# Nanobody variants against quinol monooxygenase YgiN

The target was quinol monooxygenase YgiN from Pseudomonadota.

Target sequence: MTIIVAGKLLLKAGMREEFIEKSIPAILLARQNKACVDFSVSPDSVDANRVNIFEQWTTEEALTKFRDSGPESDTLSMVEVVDIKEFTL

Starting nanobody, numbered sequentially along the chain: QVKLQESGGGLVQPGESLTLSCAVSVRLDIQWIYGWYRQAPGKQREMVASIAGLNLRLYLDSVKGRFTVSRDNTKNTVKLQMNSLKPEDTAIYYCNARLNSEDYSLDYWGQGTQVTVSS

Here is the predicted structure of the unmutated complex.
Amino acid sequence: MTIIVAGKLLLKAGMREEFIEKSIPAILLARQNKACVDFSVSPDSVDANRVNIFEQWTTEEALTKFRDSGPESDTLSMVEVVDIKEFTL
Amino acid sequence: QVKLQESGGGLVQPGESLTLSCAVSVRLDIQWIYGWYRQAPGKQREMVASIAGLNLRLYLDSVKGRFTVSRDNTKNTVKLQMNSLKPEDTAIYYCNARLNSEDYSLDYWGQGTQVTVSS
Repeated sequence: MTIIVAGKLLLKAGMREEFIEKSIPAILLARQNKACVDFSVSPDSVDANRVNIFEQWTTEEALTKFRDSGPESDTLSMVEVVDIKEFTL
Repeated sequence: QVKLQESGGGLVQPGESLTLSCAVSVRLDIQWIYGWYRQAPGKQREMVASIAGLNLRLYLDSVKGRFTVSRDNTKNTVKLQMNSLKPEDTAIYYCNARLNSEDYSLDYWGQGTQVTVSS
């Protein structure tokens, strides 16, 4: 089973660097999970207020456990738009 | 057409805990922001806790460290664990599901559940 989580977040002006920096603990933890093939939070090359999201997981169970038990981040206040989708291949 | 149903409210003593649950009529989705709001009599409704994809959470300052919001995708529920309850936490608590897409937004509310912390 392959689950892809991909899309974008649009952030409040000036927040992108802090958002990415505060995301690093979750990225590192996800990449240590054997069910996580890849996990990235990347700045967009064109829009300074945009980050691009890519995750690849082998099981839905591992993905949902990570979402519930991963590092808590108080960065939702920086986010204006969530445009992320989940695809099961 | 998302329907939300809260449960778990009640009357408790100060310092006690409650767990609120919000049953969501559709599968939980990473694109949605789920949240708990509360409204005391004569007060404006205020955000208490919100959860989105990528483990993003946001809390009202006065509940940080006492309240925890979480998702349960197996049961299609959003939960609010409320610890160390105080009389000022007394309110009707509402579940909310919000979609903030670039093109449009959707906003759904439950009917509310009463939480009363005796003084």

All structures and binding changes described here were predicted by computation, and none was measured.

## 1. Q31K and N100G

The predicted effect of Q31K with N100G was a large drop in binding relative to the parent (the best design so far, here the starting nanobody). In the parent, Q31 in CDR1 lay against target V82 and D83, while N100 in CDR3 formed a backbone-to-backbone hydrogen bond with target V82. The variant had no reliable docked structure. Glycine may have loosened CDR3, or lysine may have been poorly placed near target K85, but the two effects could not be separated.

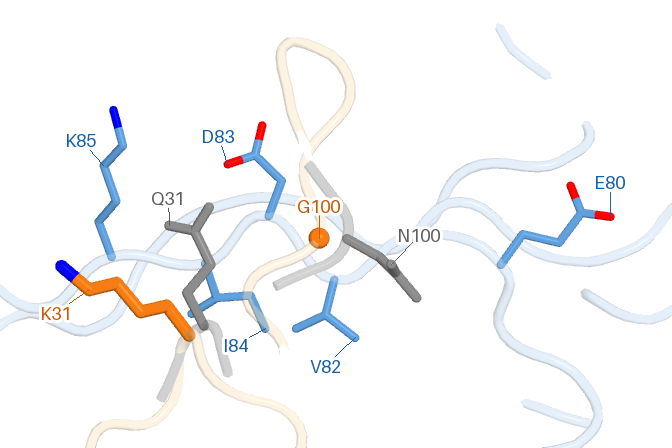
Q31K and N100G beside target V82, D83, I84 and K85, with old side chains in gray, new ones in orange and target residues in blue. In every panel, a dashed line is a polar contact in that particular model; a bond that most other predictions lack is treated as absent in the text.

## 2. I33P and L58R

I33P with L58R was predicted to make the binder far less potent than the parent. I33 in CDR1 had rested on target L76 and V82, and L58 in CDR2 on target L76 and S77. No dependable complex emerged. Proline restricts the backbone and arginine brings charge to a nonpolar contact, so either could have disturbed the packing around target L76.

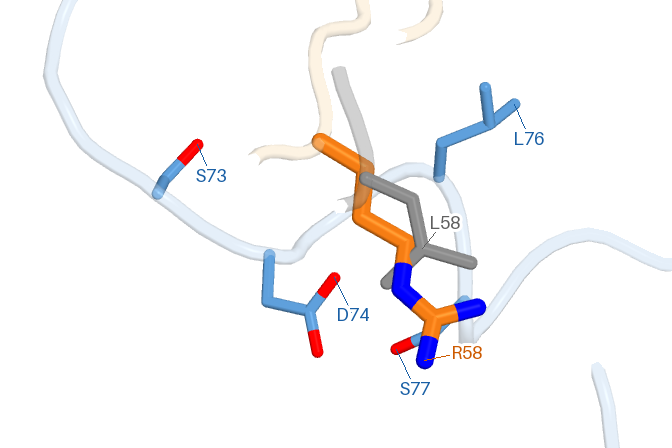
L58R with target S73, D74, L76 and S77.

## 3. L56Y

The L56Y variant was modelled as a much looser binder than the parent. L56 in CDR2 had nestled against target F19 and L76, and with tyrosine there the binder could not be placed with confidence. This hydrophobic site probably lacked room for a rigid ring and its hydroxyl.

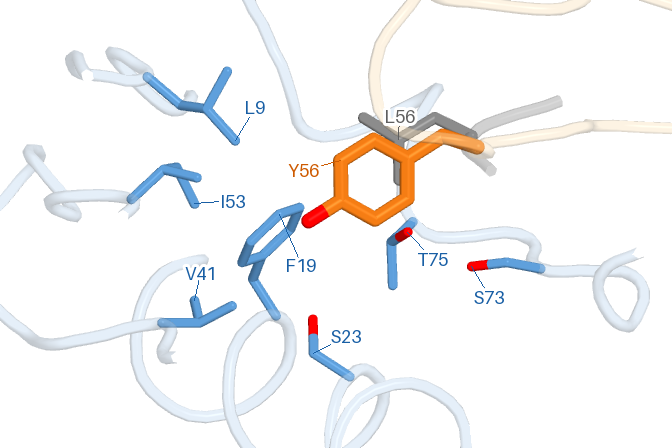
L56Y among target L9, F19, V41, I53 and T75.

## 4. N55F and L56Y

Next to the parent, the variant with N55F and L56Y was expected to bind far worse. N55 in CDR2 had hydrogen-bonded to the backbone of target F66 and touched target R67 and G70, while L56 met target F19 and L76. The variant's position on the target was uncertain. Because L56Y alone had the same effect, this showed little about N55F, except that it offered no rescue.

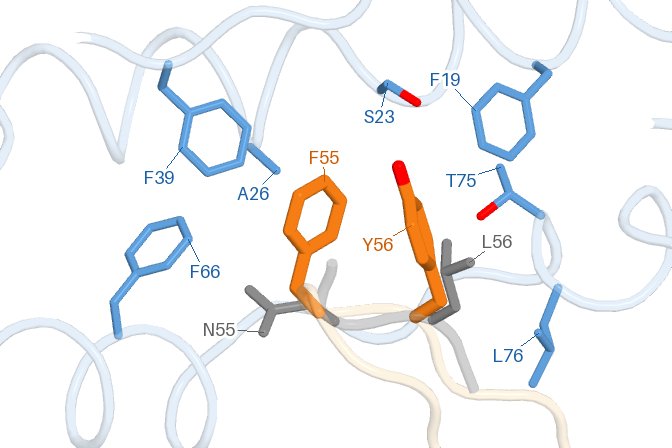
N55F and L56Y with target F19, A26, F39, F66 and L76.

## 5. N100V

Following N100V, predicted binding was essentially unchanged, and the parent was kept. Valine preserved the backbone hydrogen bond to target V82. Elsewhere, binder E102 picked up target V81, and binder N73 left target T64. A bond between main chains needs no particular side chain, which probably explains the tolerance.

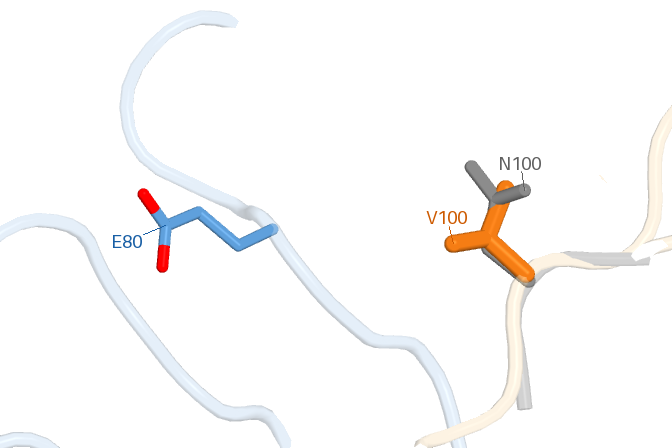
N100V near target E80.

## 6. Y59K

With Y59K in place, the modelled binder held the target about as well as the parent, so the replacement was not retained. Y59 in CDR2 had leaned on target E72, and lysine formed a salt bridge with it instead. Binder N55 and E102 gained packing on target F66 and V81, respectively, while binder Q31 and I33 lost target D83 and V82. Salt bridges often yield little net benefit, because both charges must give up some hydration.

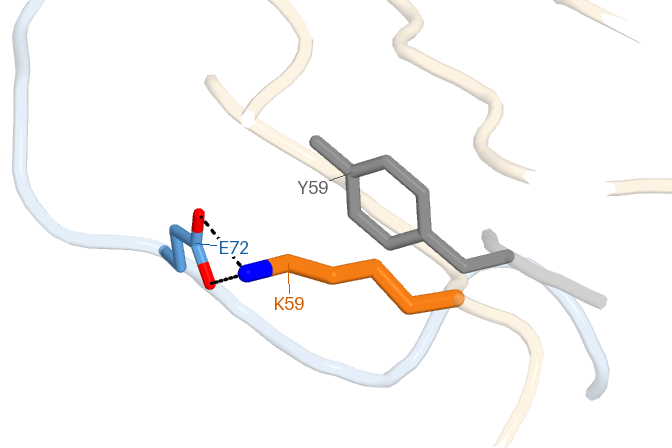
Y59K beside target E72.

## 7. L54R and L56Y

For L54R with L56Y, the computed change in binding was a large decrease. These CDR2 leucines had made hydrophobic contacts, L54 with target L9 and I53, and L56 with target F19 and L76. No trustworthy arrangement was found for the variant. Arginine would seem ill suited to such surroundings, but L56Y was enough to account for the result.

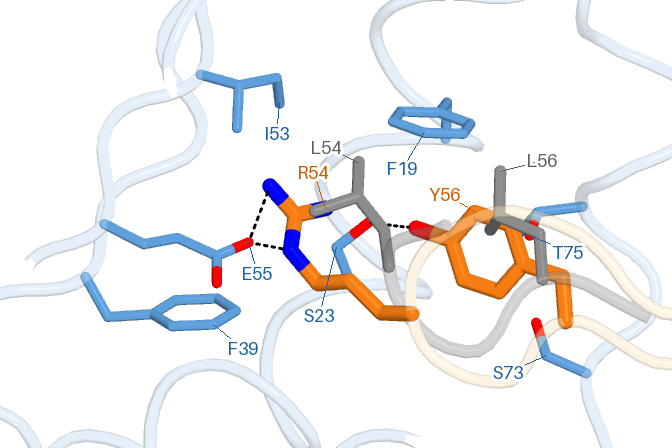
L54R and L56Y with target F19, F39, I53 and E55.

## 8. L56F

L56F was predicted to leave the binder much less potent than the parent. As with tyrosine, the leucine's fit against target F19 and L76 gave way to an unreliable complex. Phenylalanine has no hydroxyl, so the shared difficulty was probably the size and flat shape of the ring.

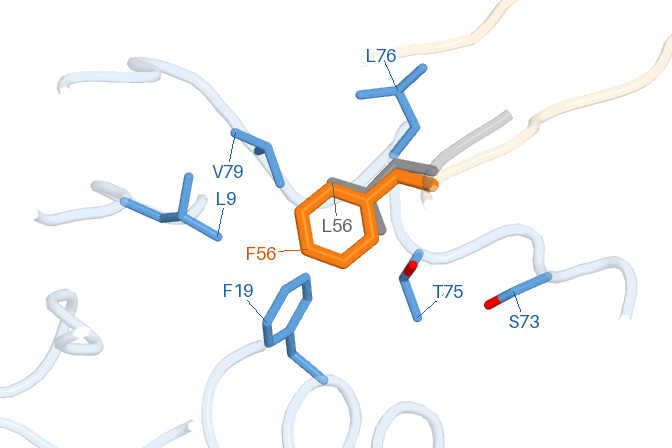
L56F among target L9, F19, L76 and V79.

## 9. S50T

The S50T variant came out of the prediction as a looser binder than the parent. Both serine and threonine at this CDR2 position only grazed target L76, and binder I33 lost its contact with target V82. That contact had also disappeared with Y59K at no overall cost, so the contacts did not readily explain the decline.

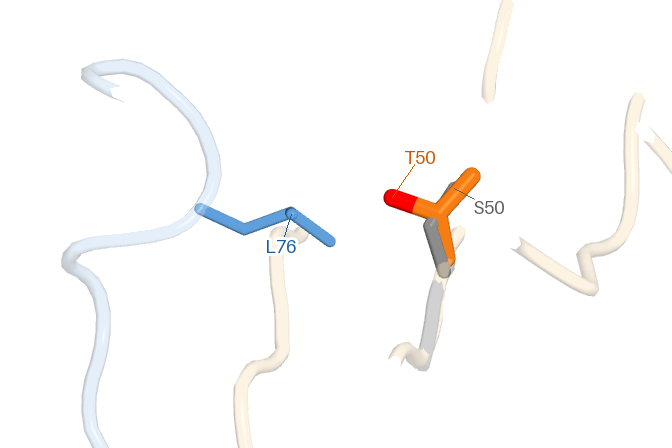
S50T near target L76.

## 10. Y59R

Compared with the parent, the Y59R variant was expected to bind equally well, and it was set aside. Arginine kept the tyrosine's packing on target E72 and added a salt bridge to it, while binder I33 and N55 slipped off target V82 and G70, respectively. As with lysine, pairing charges here brought no net gain.

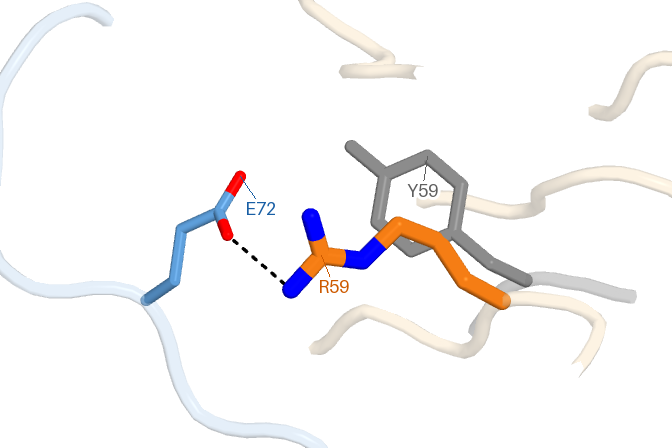
Y59R beside target E72.

## 11. N55Y

After N55Y, the complex showed about the same predicted binding, and the parent stayed. Tyrosine gave up the asparagine's hydrogen bond to the target F66 backbone and its contacts with target R67 and G70, settling against target A26, F39 and F66. Binder R57 and L58 gained packing on target D68 and D74, whereas binder Q31, I33 and L54 lost target D83, V82 and I53, respectively. Position 55 apparently had room for a ring, unlike position 56, with gains and losses roughly cancelling.

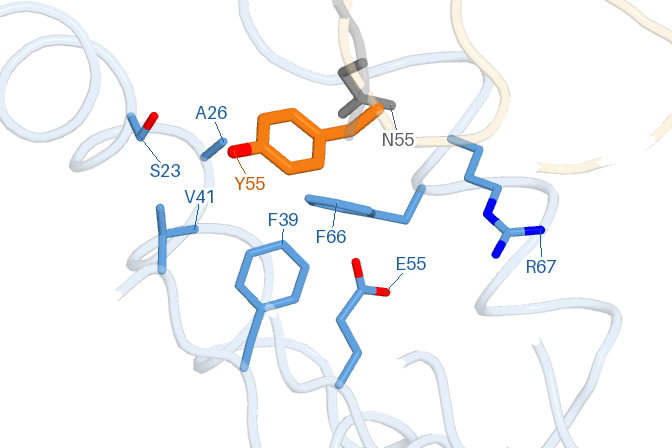
N55Y with target A26, F39, F66 and R67.

## 12. I30P and I33V

With I30P and I33V in place, the binder was predicted to bind far worse. In CDR1, I30 had packed against target R67 and I84, and I33 against target L76 and V82. The variant could not be docked convincingly. Proline may have distorted the loop, or valine may have been too short at position 33, but neither was tested alone.

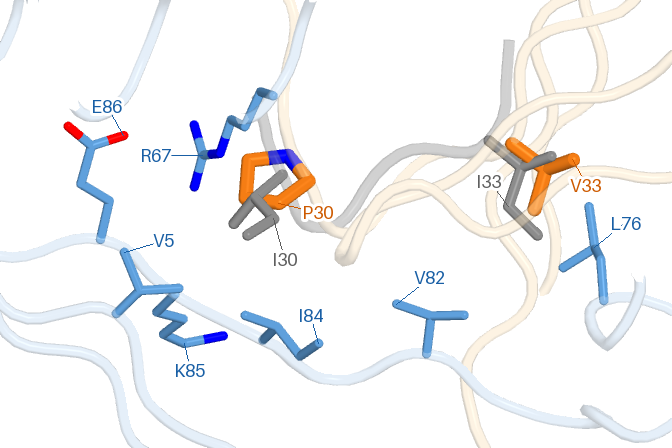
I30P and I33V with target R67, L76, V82 and I84.

## 13. Q31T

The predicted change for Q31T was a decrease in binding. Glutamine had contacted target V82 and D83, whereas threonine sat against target D83 and I84, and binder I33 lost target V82 as well. The short, branched side chain may have fitted this target strand less well than a long, flexible one.

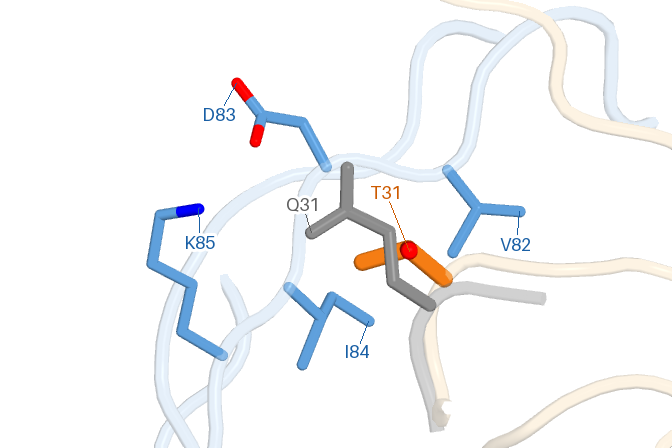
Q31T along target V82, D83, I84 and K85.

## 14. Q31K and E102W

Q31K with E102W was expected to render the binder far less potent. Q31 had lain on target V82 and D83. E102 in CDR3 had formed a salt bridge with target K8 and touched target L10, although it sat near the like charge of target D83. The variant gave no credible binding geometry. Tryptophan could not have kept the salt bridge, but Q31K had also been present in variant 1, so either replacement could have been responsible.

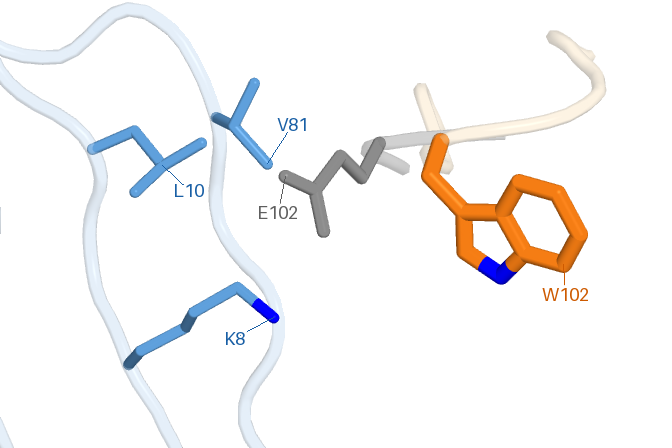
E102W, laid onto the parent's pose, with target K8, L10 and V81.

## 15. R57T

The R57T variant was modelled as a much tighter binder and became the new parent. R57 in CDR2 had hydrogen-bonded to the backbone of target D68, packed on target E72 and paired its main chain with that of target S73. Threonine lost the D68 bond but kept the others, adding a side-chain hydrogen bond to the S73 backbone and a main-chain bond with target L76.

Nearby, binder N55 gained hydrogen bonds to the backbones of target R67 and G70 in place of its packing on G70, and binder L54 left target L9. Framework R71 no longer sat near the like charge of target R67, although framework D72 approached target D68. The small hydroxyl-bearing side chain probably let CDR2 seat more closely against the backbone of this target loop, which seemed to matter more than positive charge in an acidic region.

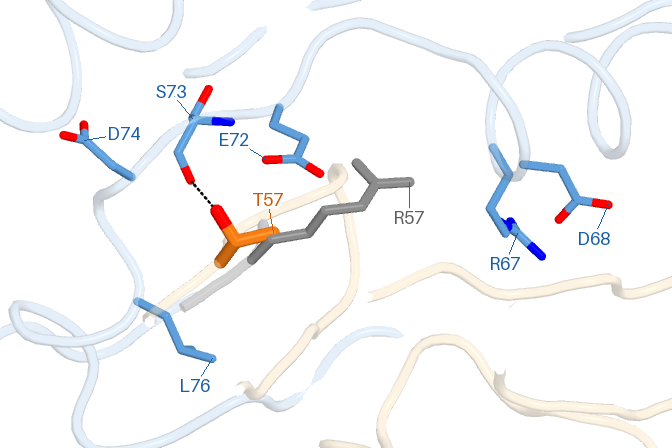
R57T with target D68, E72, S73, D74 and L76.

## 16. I30V and L58I

Next to the R57T parent, the variant with I30V and L58I was predicted to bind better, and both replacements were carried forward. V30 kept the contacts with target R67 and I84 and added target K85, while I58 met target L76 and S77 as leucine had. Binder T57 gained a hydrogen bond to target E72 and binder N73 packed on target T64, though binder Q31 drew away from target D83. These conservative changes may have refined the fit, but neither could be credited individually.

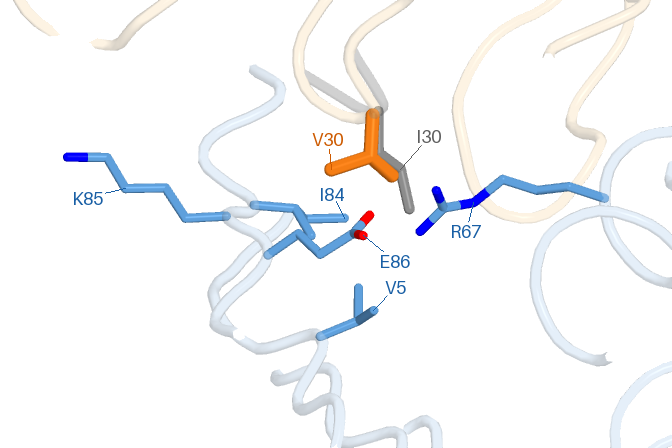
I30V with target R67, I84 and K85.

## 17. Q31M

Following Q31M, computed binding stayed level with the new parent, which was kept. Q31 by now only brushed the target strand from V82 to K85. Methionine packed on target D83, and framework K64 formed a salt bridge with target D74, without net benefit. Its tolerance fitted the idea that a long, uncharged side chain suited position 31.

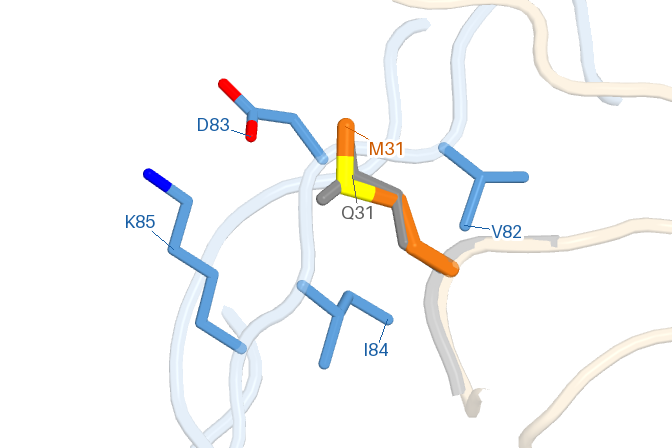
Q31M along target V82, D83, I84 and K85.

## 18. Q31M and S50E

With Q31M and S50E together, the binder was expected to bind about as well as the parent, and neither was adopted. M31 again reached target D83, which glutamine had scarcely touched, and E50, like serine, only skimmed target L76. Since Q31M alone was neutral, S50E appeared to matter little. Size alone therefore seemed unlikely to explain the earlier S50T result, although the parents differed.

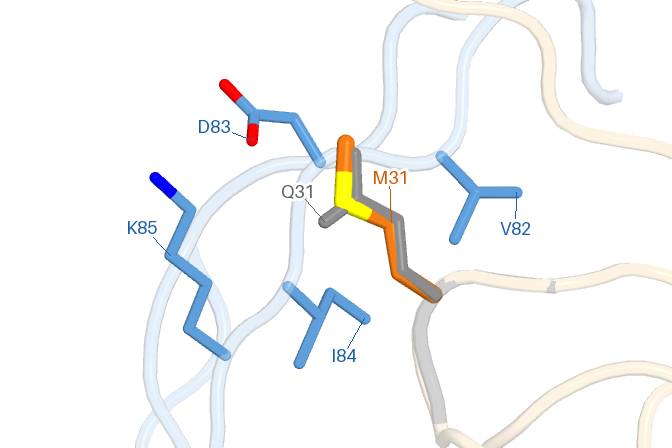
Q31M in the double variant, with target V82, D83, I84 and K85.

## Best design and what the predictions favored

The best design was variant 16, carrying I30V, R57T and L58I. It had a confidently modelled interface and was predicted to bind far better than the starting nanobody.

Final sequence: QVKLQESGGGLVQPGESLTLSCAVSVRLDVQWIYGWYRQAPGKQREMVASIAGLNLTIYLDSVKGRFTVSRDNTKNTVKLQMNSLKPEDTAIYYCNARLNSEDYSLDYWGQGTQVTVSS

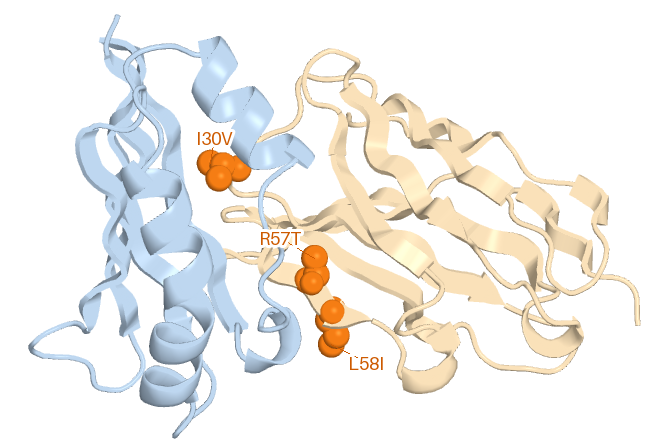
The whole final complex, with the target in pale blue, the binder in pale orange and side chains that differ from the start as orange spheres.

The predictions favored a binder centered on CDR2, with aliphatic side chains on the target's hydrophobic surface. Binder L56 met target F19 and L76, L54 met target F39 and I53, and I33, A52 and I58 gathered around target L76. The clearest gain came from a small polar residue, threonine, at position 57, which joined binder N55 in hydrogen bonding to the target backbone between R67 and L76. Valine at 30 and isoleucine at 58 were favored as a pair. The main chain of binder residue 100 held target V82, and binder R27 and E102 formed salt bridges with target E60 and K8.

The firmest thing to avoid was an aromatic ring at position 56, followed by threonine at 31 or 50. CDR1 prolines, Q31K, I33V, L54R, N55F, L58R, N100G and E102W appeared only in strongly disfavored combinations, so their individual effects remained uncertain. Positive charge at 59, tyrosine at 55, valine at 100 and methionine at 31 were tolerated, but their new contacts brought no predicted gain in binding.